# A nanobody against a PaaI family thioesterase

The nanobody studied here covers a patch of β-strands and an adjoining loop on a PaaI family thioesterase from Pseudomonadota. The strands expose hydrophobic side chains among charged ones, while the loop offers mostly small residues and accessible backbone.

Target sequence: MSSLEKPKTYFGLEIPYLDFLQLEPVLCADNRAITRIKIRDELRNSRGHIHGGAIMSILDFTLSAAGRASDPLGIGMATIDMHTTCLEPAITDLTVEARCIRRGSSIAFCEGEVLDTAGNIIAKATAAFKVLRIKPSA

Starting nanobody: ELQLVESGGGLVQAGGSLTVSCAASGFTSRYYYTHWSRQAPGKERELVATIDPFGGTYYADTVKGRFTISRDNAKNTLYLQMNSLKPEDTAMYYCARRSLLRGSPGYWGQGTQVTVSG

In silico complex, binder last:
């Protein structure tokens, strides 16, 4: 890859783990975020479904992105906790939609769902994040 | 006013092909799941095919390989191309739309009849 090409970012952030997952950022605005991931063999568990860990990973990022949507480069989020309920097998490409329910000066609360191509809810999550202020040079 | 209007149904011989259409009006968001469902007499409505907001498609196993869902965003129209039709495909076909964004109601059309004669 040429040194002149821009690196892939996730709403303005360079995140090597998401390069590994091949997450696709779609929307980060209005206290919401949308991402997408394509199914592929590297993501599959022993039953051929997208691994629960991958689902939790894309939920964690997308919920935190919703929490940062008002200032994605000036606000950081560190996960305090996340509760995930896996409801259906993940056998297609997945879309994650998340929203920030409440953001104070120190703590943000977010929620979201993972949907398959048919529109079924595959998983749901709620999370709390520590709000971090990032210096503008970033 | 938000409307979904199906058309293109009719009588067709087994092995034949038919395209049904669904014209949508009043919808402004692009973050919709749009789909075709069908209901045969005395049976429950079943999902046939879906397009997700990003163009991904889903097909029920009973129609996979024979049916193709597509849309023309400029015309706000959803299509279902049905090939290799079987008598089992006889049903009222409904189009529907549901927002990816929570809190929005789903919308349904009135349906168009497809009848496949053996």
């Amino acid at each position: 890859m040429s040194s002149l090409e821009k690196p892939k970012t996730y709403f303005g952030l360079e995140i090597p783990y998401l390069d590994f997952l091949q997450l696709e950022p779609v929307l980060c605005a209005d206290n919401r975020a949308i991402t997408r991931i394509k199914i592929r063999d590297e993501l599959r568990n022993s039953r051929g479904h997208i691994h629960g860990g991958a689902i939790m990973s894309i939920l964690d990022f997308t919920l935190s992105a919703a929490g940062r949507a008002s200032d994605p480069l000036g606000i950081g989020m560190a996960t305090i906790d996340m509760h995930t309920t896996c409801l259906e097998p993940a056998i297609t490409d997945l879309t994650v939609e998340a929203r920030c329910i409440r953001r104070g000066s120190s703590i943000a609360f977010c929620e979201g769902e993972v949907l398959d191509t048919a529109g079924n809810i595959i998983a749901k999550a709620t999370a709390a994040f520590k709000v971090l202020r990032i210096k503008p040079s970033a | 006013e938000l409307q979904l209007v199906e058309s293109g149904g009719g009588l067709v011989q087994a092995g034949g092909s038919l395209t049904v259409s669904c014209a949508a009006s009043g919808f402004t968001s692009r973050y919709y799941y749009t789909h075709w469902s069908r209901q045969a007499p005395g049976k429950e409505r079943e999902l046939v095919a879906t397009i997700d907001p990003f163009g991904g498609t889903y097909y029920a196993d009973t129609v996979k390989g024979r049916f193709t869902i597509s849309r023309d965003n400029a015309k706000n129209t959803l299509y279902l191309q049905m090939n290799s039709l079987k008598p089992e495909d006889t049903a009222m076909y409904y189009c529907a739309r549901r927002s990816l964004l929570r809190g929005s109601p789903g919308y349904w059309g009135q349906g168009t009849q497809v009848t496949v004669s053996g």

Residues are numbered sequentially along each chain, with no antibody numbering scheme. The target's strand patch includes Val26, Ile34, Thr95 and Leu115, together with Arg32, Arg36, Glu97 and Glu113, and its loop runs from Asp116 to Gly119. All structures and binding effects described here are predictions from a model, not experimental results. Each trial mutates the current lead, the best nanobody so far.

## Trial 1: Ser99Ile

Ser99, in the binder's CDR3, makes no steady contact with the target. Replacing it with isoleucine gives a much poorer predicted binder, with no reliable pose. The contacts do not explain this, although a β-branched side chain might disturb the shape of CDR3.

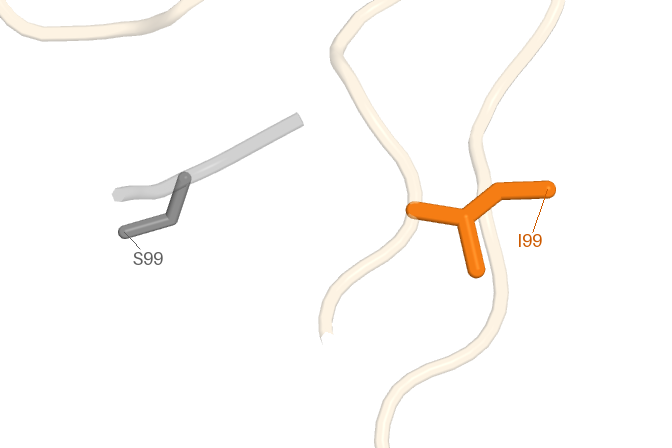
Ser99Ile is laid onto the lead's pose, old side chain gray and new orange, with no target residue (blue in other close-ups) near enough to draw. The close-ups each come from a single predicted structure, whose polar contacts are dashed; the description keeps to bonds found in a majority of the models.

## Trial 2: Phe54Thr and Gly56Thr

In CDR2, Phe54 rests against the target's Val26, Arg36 and Thr95, while Gly56 has no lasting contact. By the model, the double mutant is far less likely to bind. It cannot be placed with confidence, and either the lost ring or the lost glycine flexibility could be responsible.

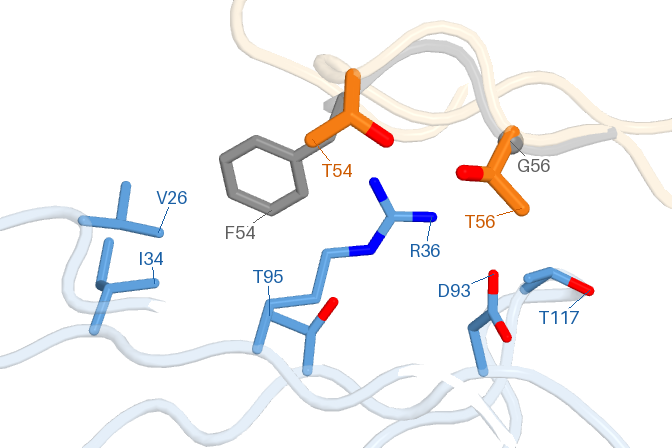
Phe54Thr and Gly56Thr are overlaid on the lead's pose near target Val26, Arg36, Thr95 and Thr117.

## Trial 3: Tyr33Val

Tyr33 of CDR1 lies against target Leu115, Ala118 and Gly119 and hydrogen-bonds to the backbone of Asp116. With valine here, the nanobody is a far poorer predicted binder. No clear pose emerges, plausibly because valine has neither the ring's reach nor its hydroxyl.

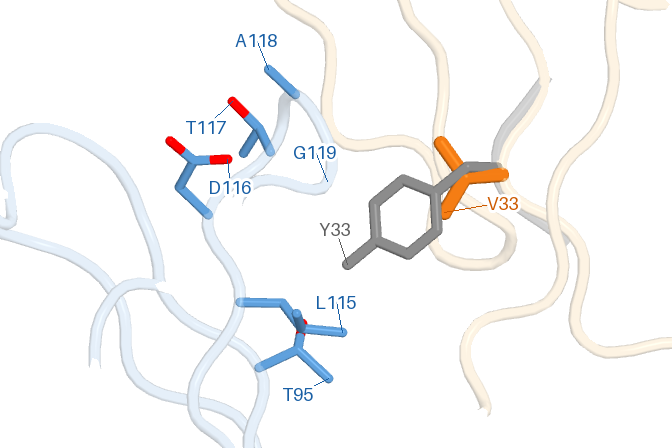
Tyr33Val is laid onto the lead's pose beside target residues Leu115 to Gly119.

## Trial 4: Phe54Gln

This mutation replaces only the ring that covers target Val26, Arg36 and Thr95. The model finds the variant much less likely to bind and gives it no dependable placement. A flexible, polar amide is probably a poor substitute for a flat, nonpolar surface.

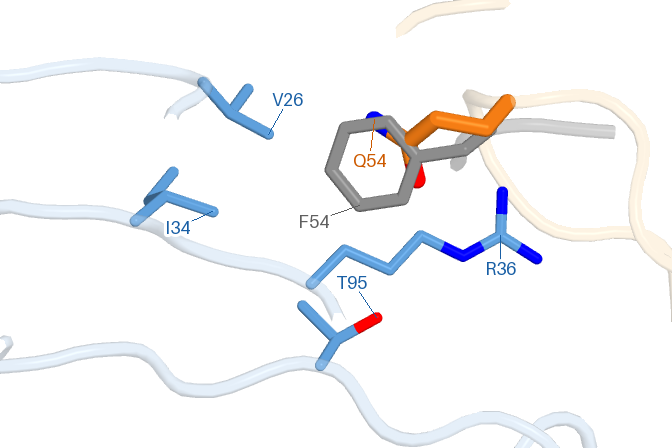
Phe54Gln is overlaid on the lead's pose with target Val26, Ile34, Arg36 and Thr95.

## Trial 5: Asp52Trp

Asp52 of CDR2 sits against Thr117 in the target's loop. Tryptophan makes a much poorer predicted binder. Its contacts remain uncertain, but the large indole may not fit where a short side chain meets the loop.

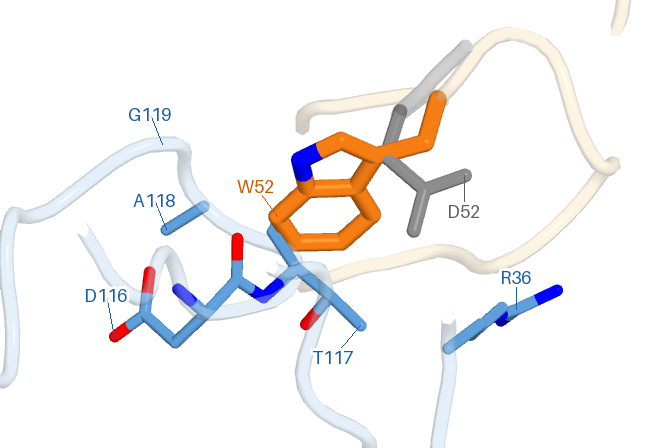
Asp52Trp is laid onto the lead's pose near target Arg36 and Asp116 to Gly119.

## Trial 6: Tyr58His and Leu100Met

The binder's Tyr58 touches target Thr117 and Ala118, and its Leu100 nestles among target Ile34, Thr95, Glu97 and Leu115. Together the mutations leave the nanobody far less likely to bind, by the model. No trustworthy pose results. A smaller, more polar ring or a more flexible chain could each loosen the packing, and the trial cannot separate them.

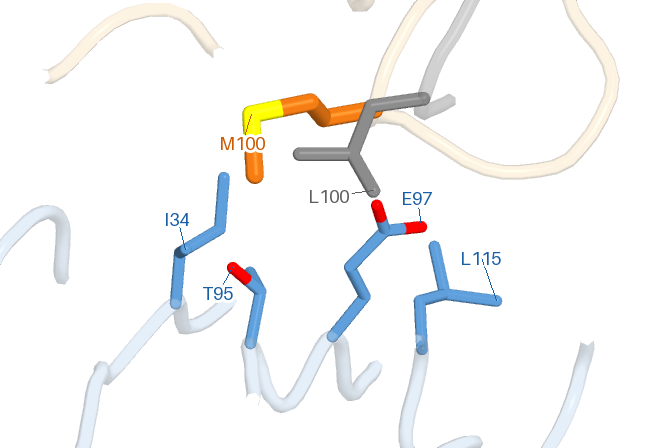
Leu100Met is shown with target Ile34, Thr95, Glu97 and Leu115.

## Trial 7: Tyr33Asp and Arg102Asp

The binder's Tyr33 holds the target's loop, while its Arg102 forms a salt bridge with target Glu113 and lies against the like-charged target Arg99. The result is a much poorer predicted binder without a settled pose. Losing the tyrosine may be enough, given trial 3, so the effect of Asp102 is unknown.

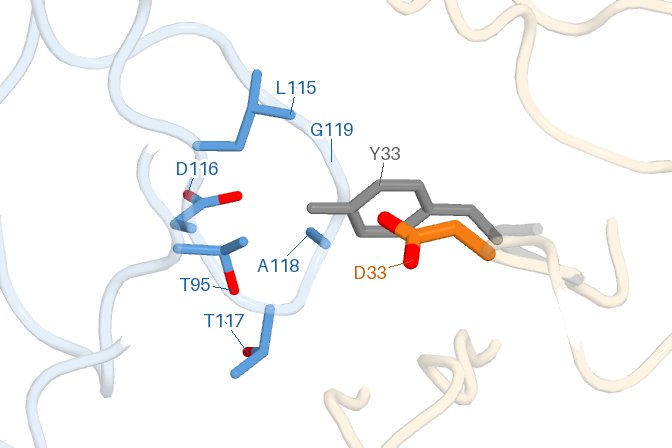
Tyr33Asp is overlaid on the lead's pose beside target Thr95 and Leu115 to Gly119.

## Trial 8: Leu100Thr

Here Leu100, the CDR3 residue touching target Ile34, Thr95, Glu97 and Leu115, changes alone. Binding becomes far less likely in the model, which finds no convincing arrangement. Threonine is shorter and more polar, and probably leaves the hydrophobic part of this patch poorly covered.

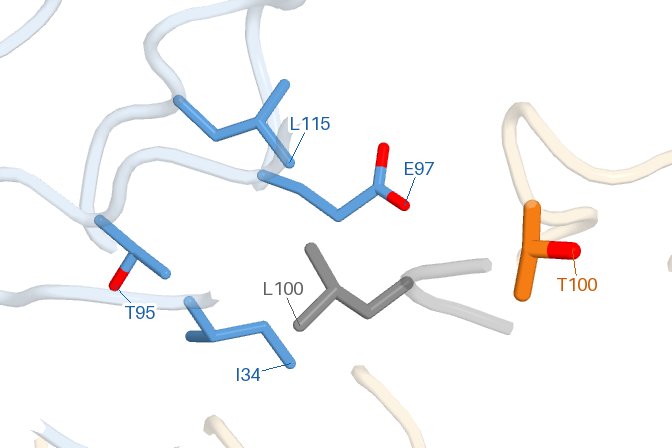
Leu100Thr is laid onto the lead's pose among target Ile34, Thr95, Glu97 and Leu115.

## Trial 9: Arg98Asn

Arg98 of CDR3 donates a hydrogen bond to the backbone of target Gly119. The asparagine variant is a far poorer predicted binder, and its pose is unresolved. Asparagine can also donate hydrogen bonds, so the missing length or charge is the likelier cause. The starting design remains the current lead.

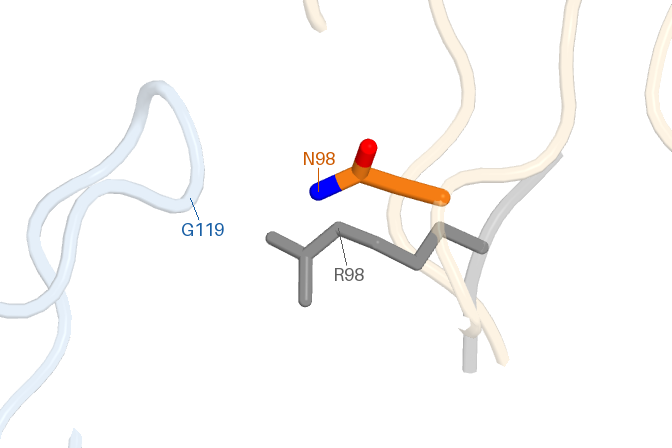
Arg98Asn is overlaid on the lead's pose near target Gly119.

## Trial 10: Ser104Pro

Ser104 lies in CDR3 and has no persistent contact with the target. Proline here yields a much better predicted binder, which becomes the current lead.

Pro104 makes no steady contact either, but the interface shifts elsewhere. The binder's Tyr31 now meets target Ile34, and its Leu101 gains a backbone hydrogen bond to target Glu97. Meanwhile, binder Arg98 loses its hydrogen bond to target Gly119, Leu100 its contact with target Glu97, and Arg102 its salt bridge with target Glu113. Because proline restricts the backbone, it may favor a CDR3 shape that fits the strands better.

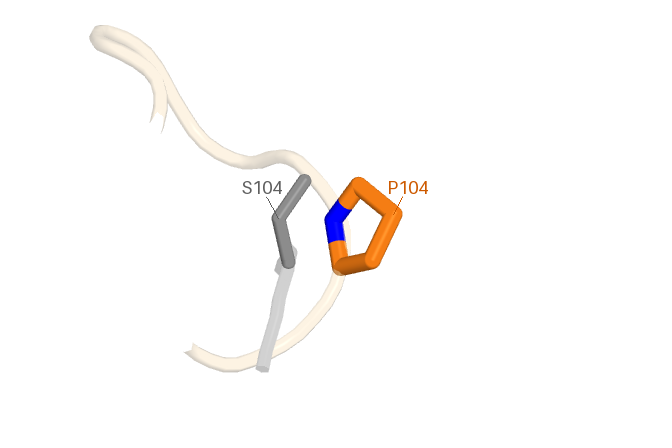
Ser104Pro is shown with no target residue close enough to draw.

## Trial 11: Thr57Ile and Arg102Glu

In the current lead, Thr57 only grazes target Thr117, and Arg102 has no steady partner. By the model, the double mutant is more likely to bind, and both mutations are carried forward with Pro104.

Ile57 still only brushes target Thr117, and Glu102 forms no lasting contact, so contacts at these positions do not explain the gain. Reversing the charge might ease repulsion from target Arg99, but neither mutation can be credited alone.

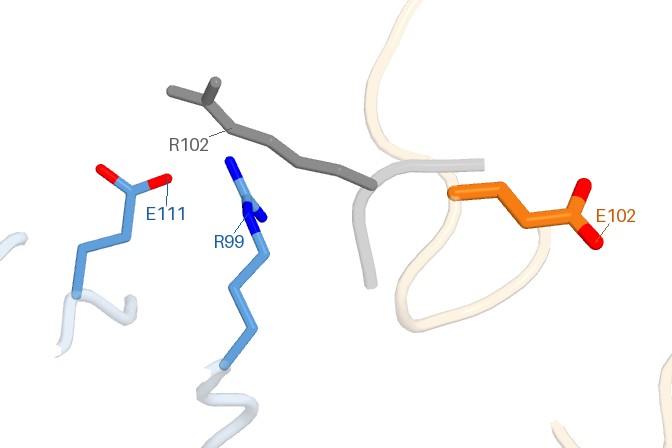
Arg102Glu is shown with target Arg99 and Glu111.

## Trial 12: Tyr33Val

In the new lead, Tyr33 retains its contacts with target Leu115, Ala118 and Gly119 and its hydrogen bond to the Asp116 backbone. Valine again produces a much poorer predicted binder with no reliable pose. The changes elsewhere apparently cannot make up for losing this hold on the loop.

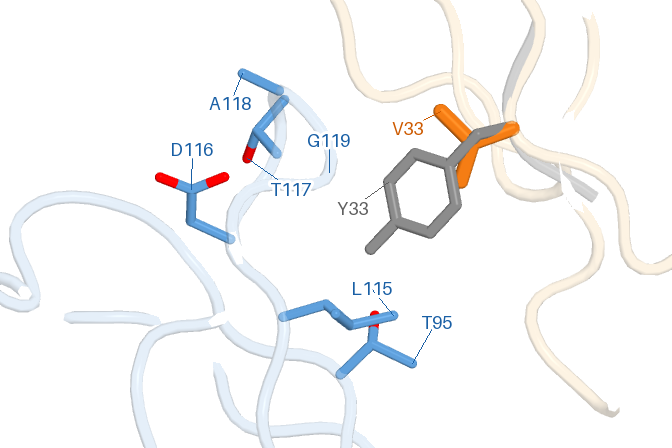
Tyr33Val is laid onto the current lead's pose beside target Thr95 and Leu115 to Gly119.

## Trial 13: Tyr33Phe and Asp52Leu

Both original residues face the target's loop, Tyr33 bonding to the backbone of Asp116 and Asp52 touching Thr117. The model rates this variant far less likely to bind and leaves its placement uncertain. Phenylalanine keeps the ring but lacks the hydroxyl, which suggests that the hydrogen bond matters, though leucine at position 52 could equally be responsible.

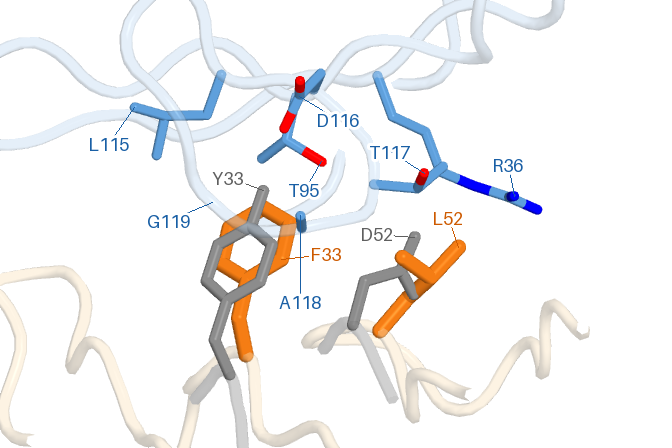
Tyr33Phe and Asp52Leu are shown with target Arg36, Thr95 and Leu115 to Gly119.

## Trial 14: Arg98Tyr

In the current lead, Arg98 forms salt bridges with target Glu97 and Glu113. A far poorer predicted binder results from the change to tyrosine, with no well-defined pose. Neither tyrosine nor the earlier asparagine offers a long, flexible, positive side chain, which this position appears to need even though its partners differ between leads.

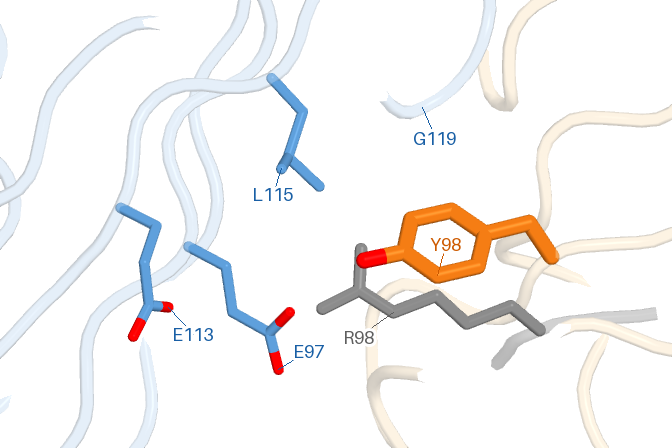
Arg98Tyr is shown with target Glu97, Glu113, Leu115 and Gly119.

## Trial 15: Leu100Trp

The binder's Leu100 now rests on target Ile34 and Thr95. With tryptophan, the nanobody is much less likely to bind, according to the model, and its new contacts cannot be assigned. Since the smaller threonine also fares badly, the site probably selects for size and shape as well as hydrophobicity.

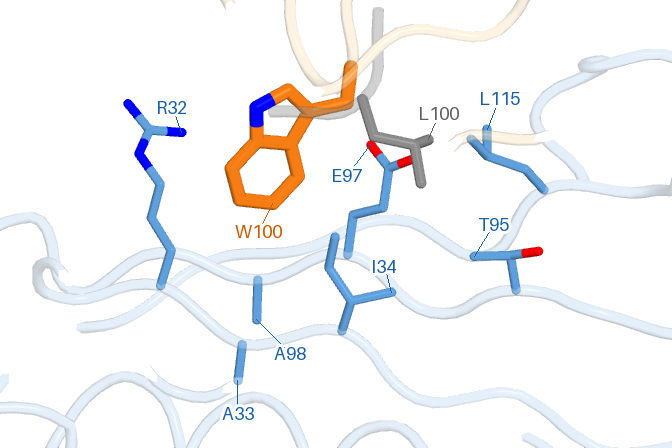
Leu100Trp is shown with target Arg32, Ile34, Thr95, Glu97 and Leu115.

## Trial 16: Tyr33Ser

Serine replaces the tyrosine that lies on target Leu115, Ala118 and Gly119 and bonds to the Asp116 backbone. This variant is a much poorer predicted binder and lacks a dependable pose. Serine keeps a hydroxyl, but without the ring it probably can neither reach the target's backbone nor fill the space.

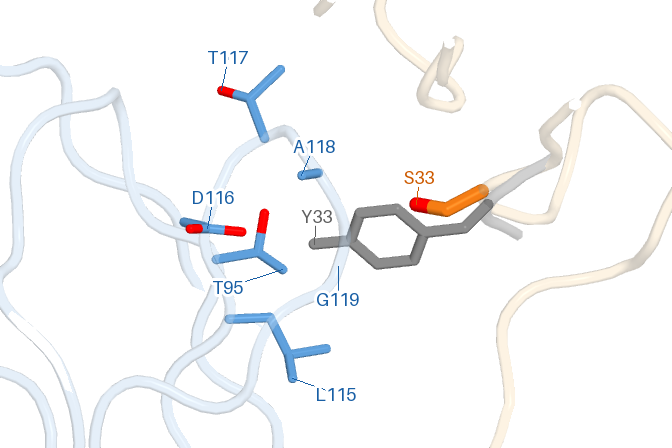
Tyr33Ser is overlaid on the lead's pose beside target Thr95 and Leu115 to Gly119.

## Thr57Ile, Arg102Glu and Ser104Pro together

The best design overall is the lead from trial 11, a far better predicted binder than the start, with a confidently modelled interface.

Final nanobody: ELQLVESGGGLVQAGGSLTVSCAASGFTSRYYYTHWSRQAPGKERELVATIDPFGGIYYADTVKGRFTISRDNAKNTLYLQMNSLKPEDTAMYYCARRSLLEGPPGYWGQGTQVTVSG

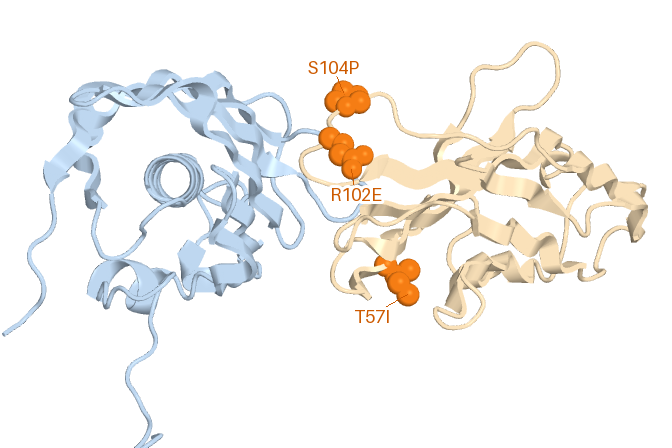
The whole complex shows the target in pale blue and the binder in pale orange, with Ile57, Glu102 and Pro104 as orange spheres.

Against the target's loop, the predictions favor tyrosine at binder position 33, providing both a ring for packing and a hydrogen bond to the backbone. The binder's compact Thr50 and Asp52 and aromatic Tyr58 complete that contact. Over the strands, they favor an aromatic Phe54 on target Val26, Arg36 and Thr95, a medium-sized aliphatic Leu100 on target Ile34 and Thr95, and a long, positive Arg98 pairing with target Glu97 and Glu113. The binder's Tyr31 and Leu101 add packing around target Ile34.

Away from the main contacts, the predictions favor proline at binder position 104 and, as a pair, Ile57 and Glu102. They argue against shrinking the aromatic residues at 33 and 54, placing a bulky ring at 52 or 100, shortening Leu100 to a polar residue, neutralizing Arg98, or putting isoleucine at 99.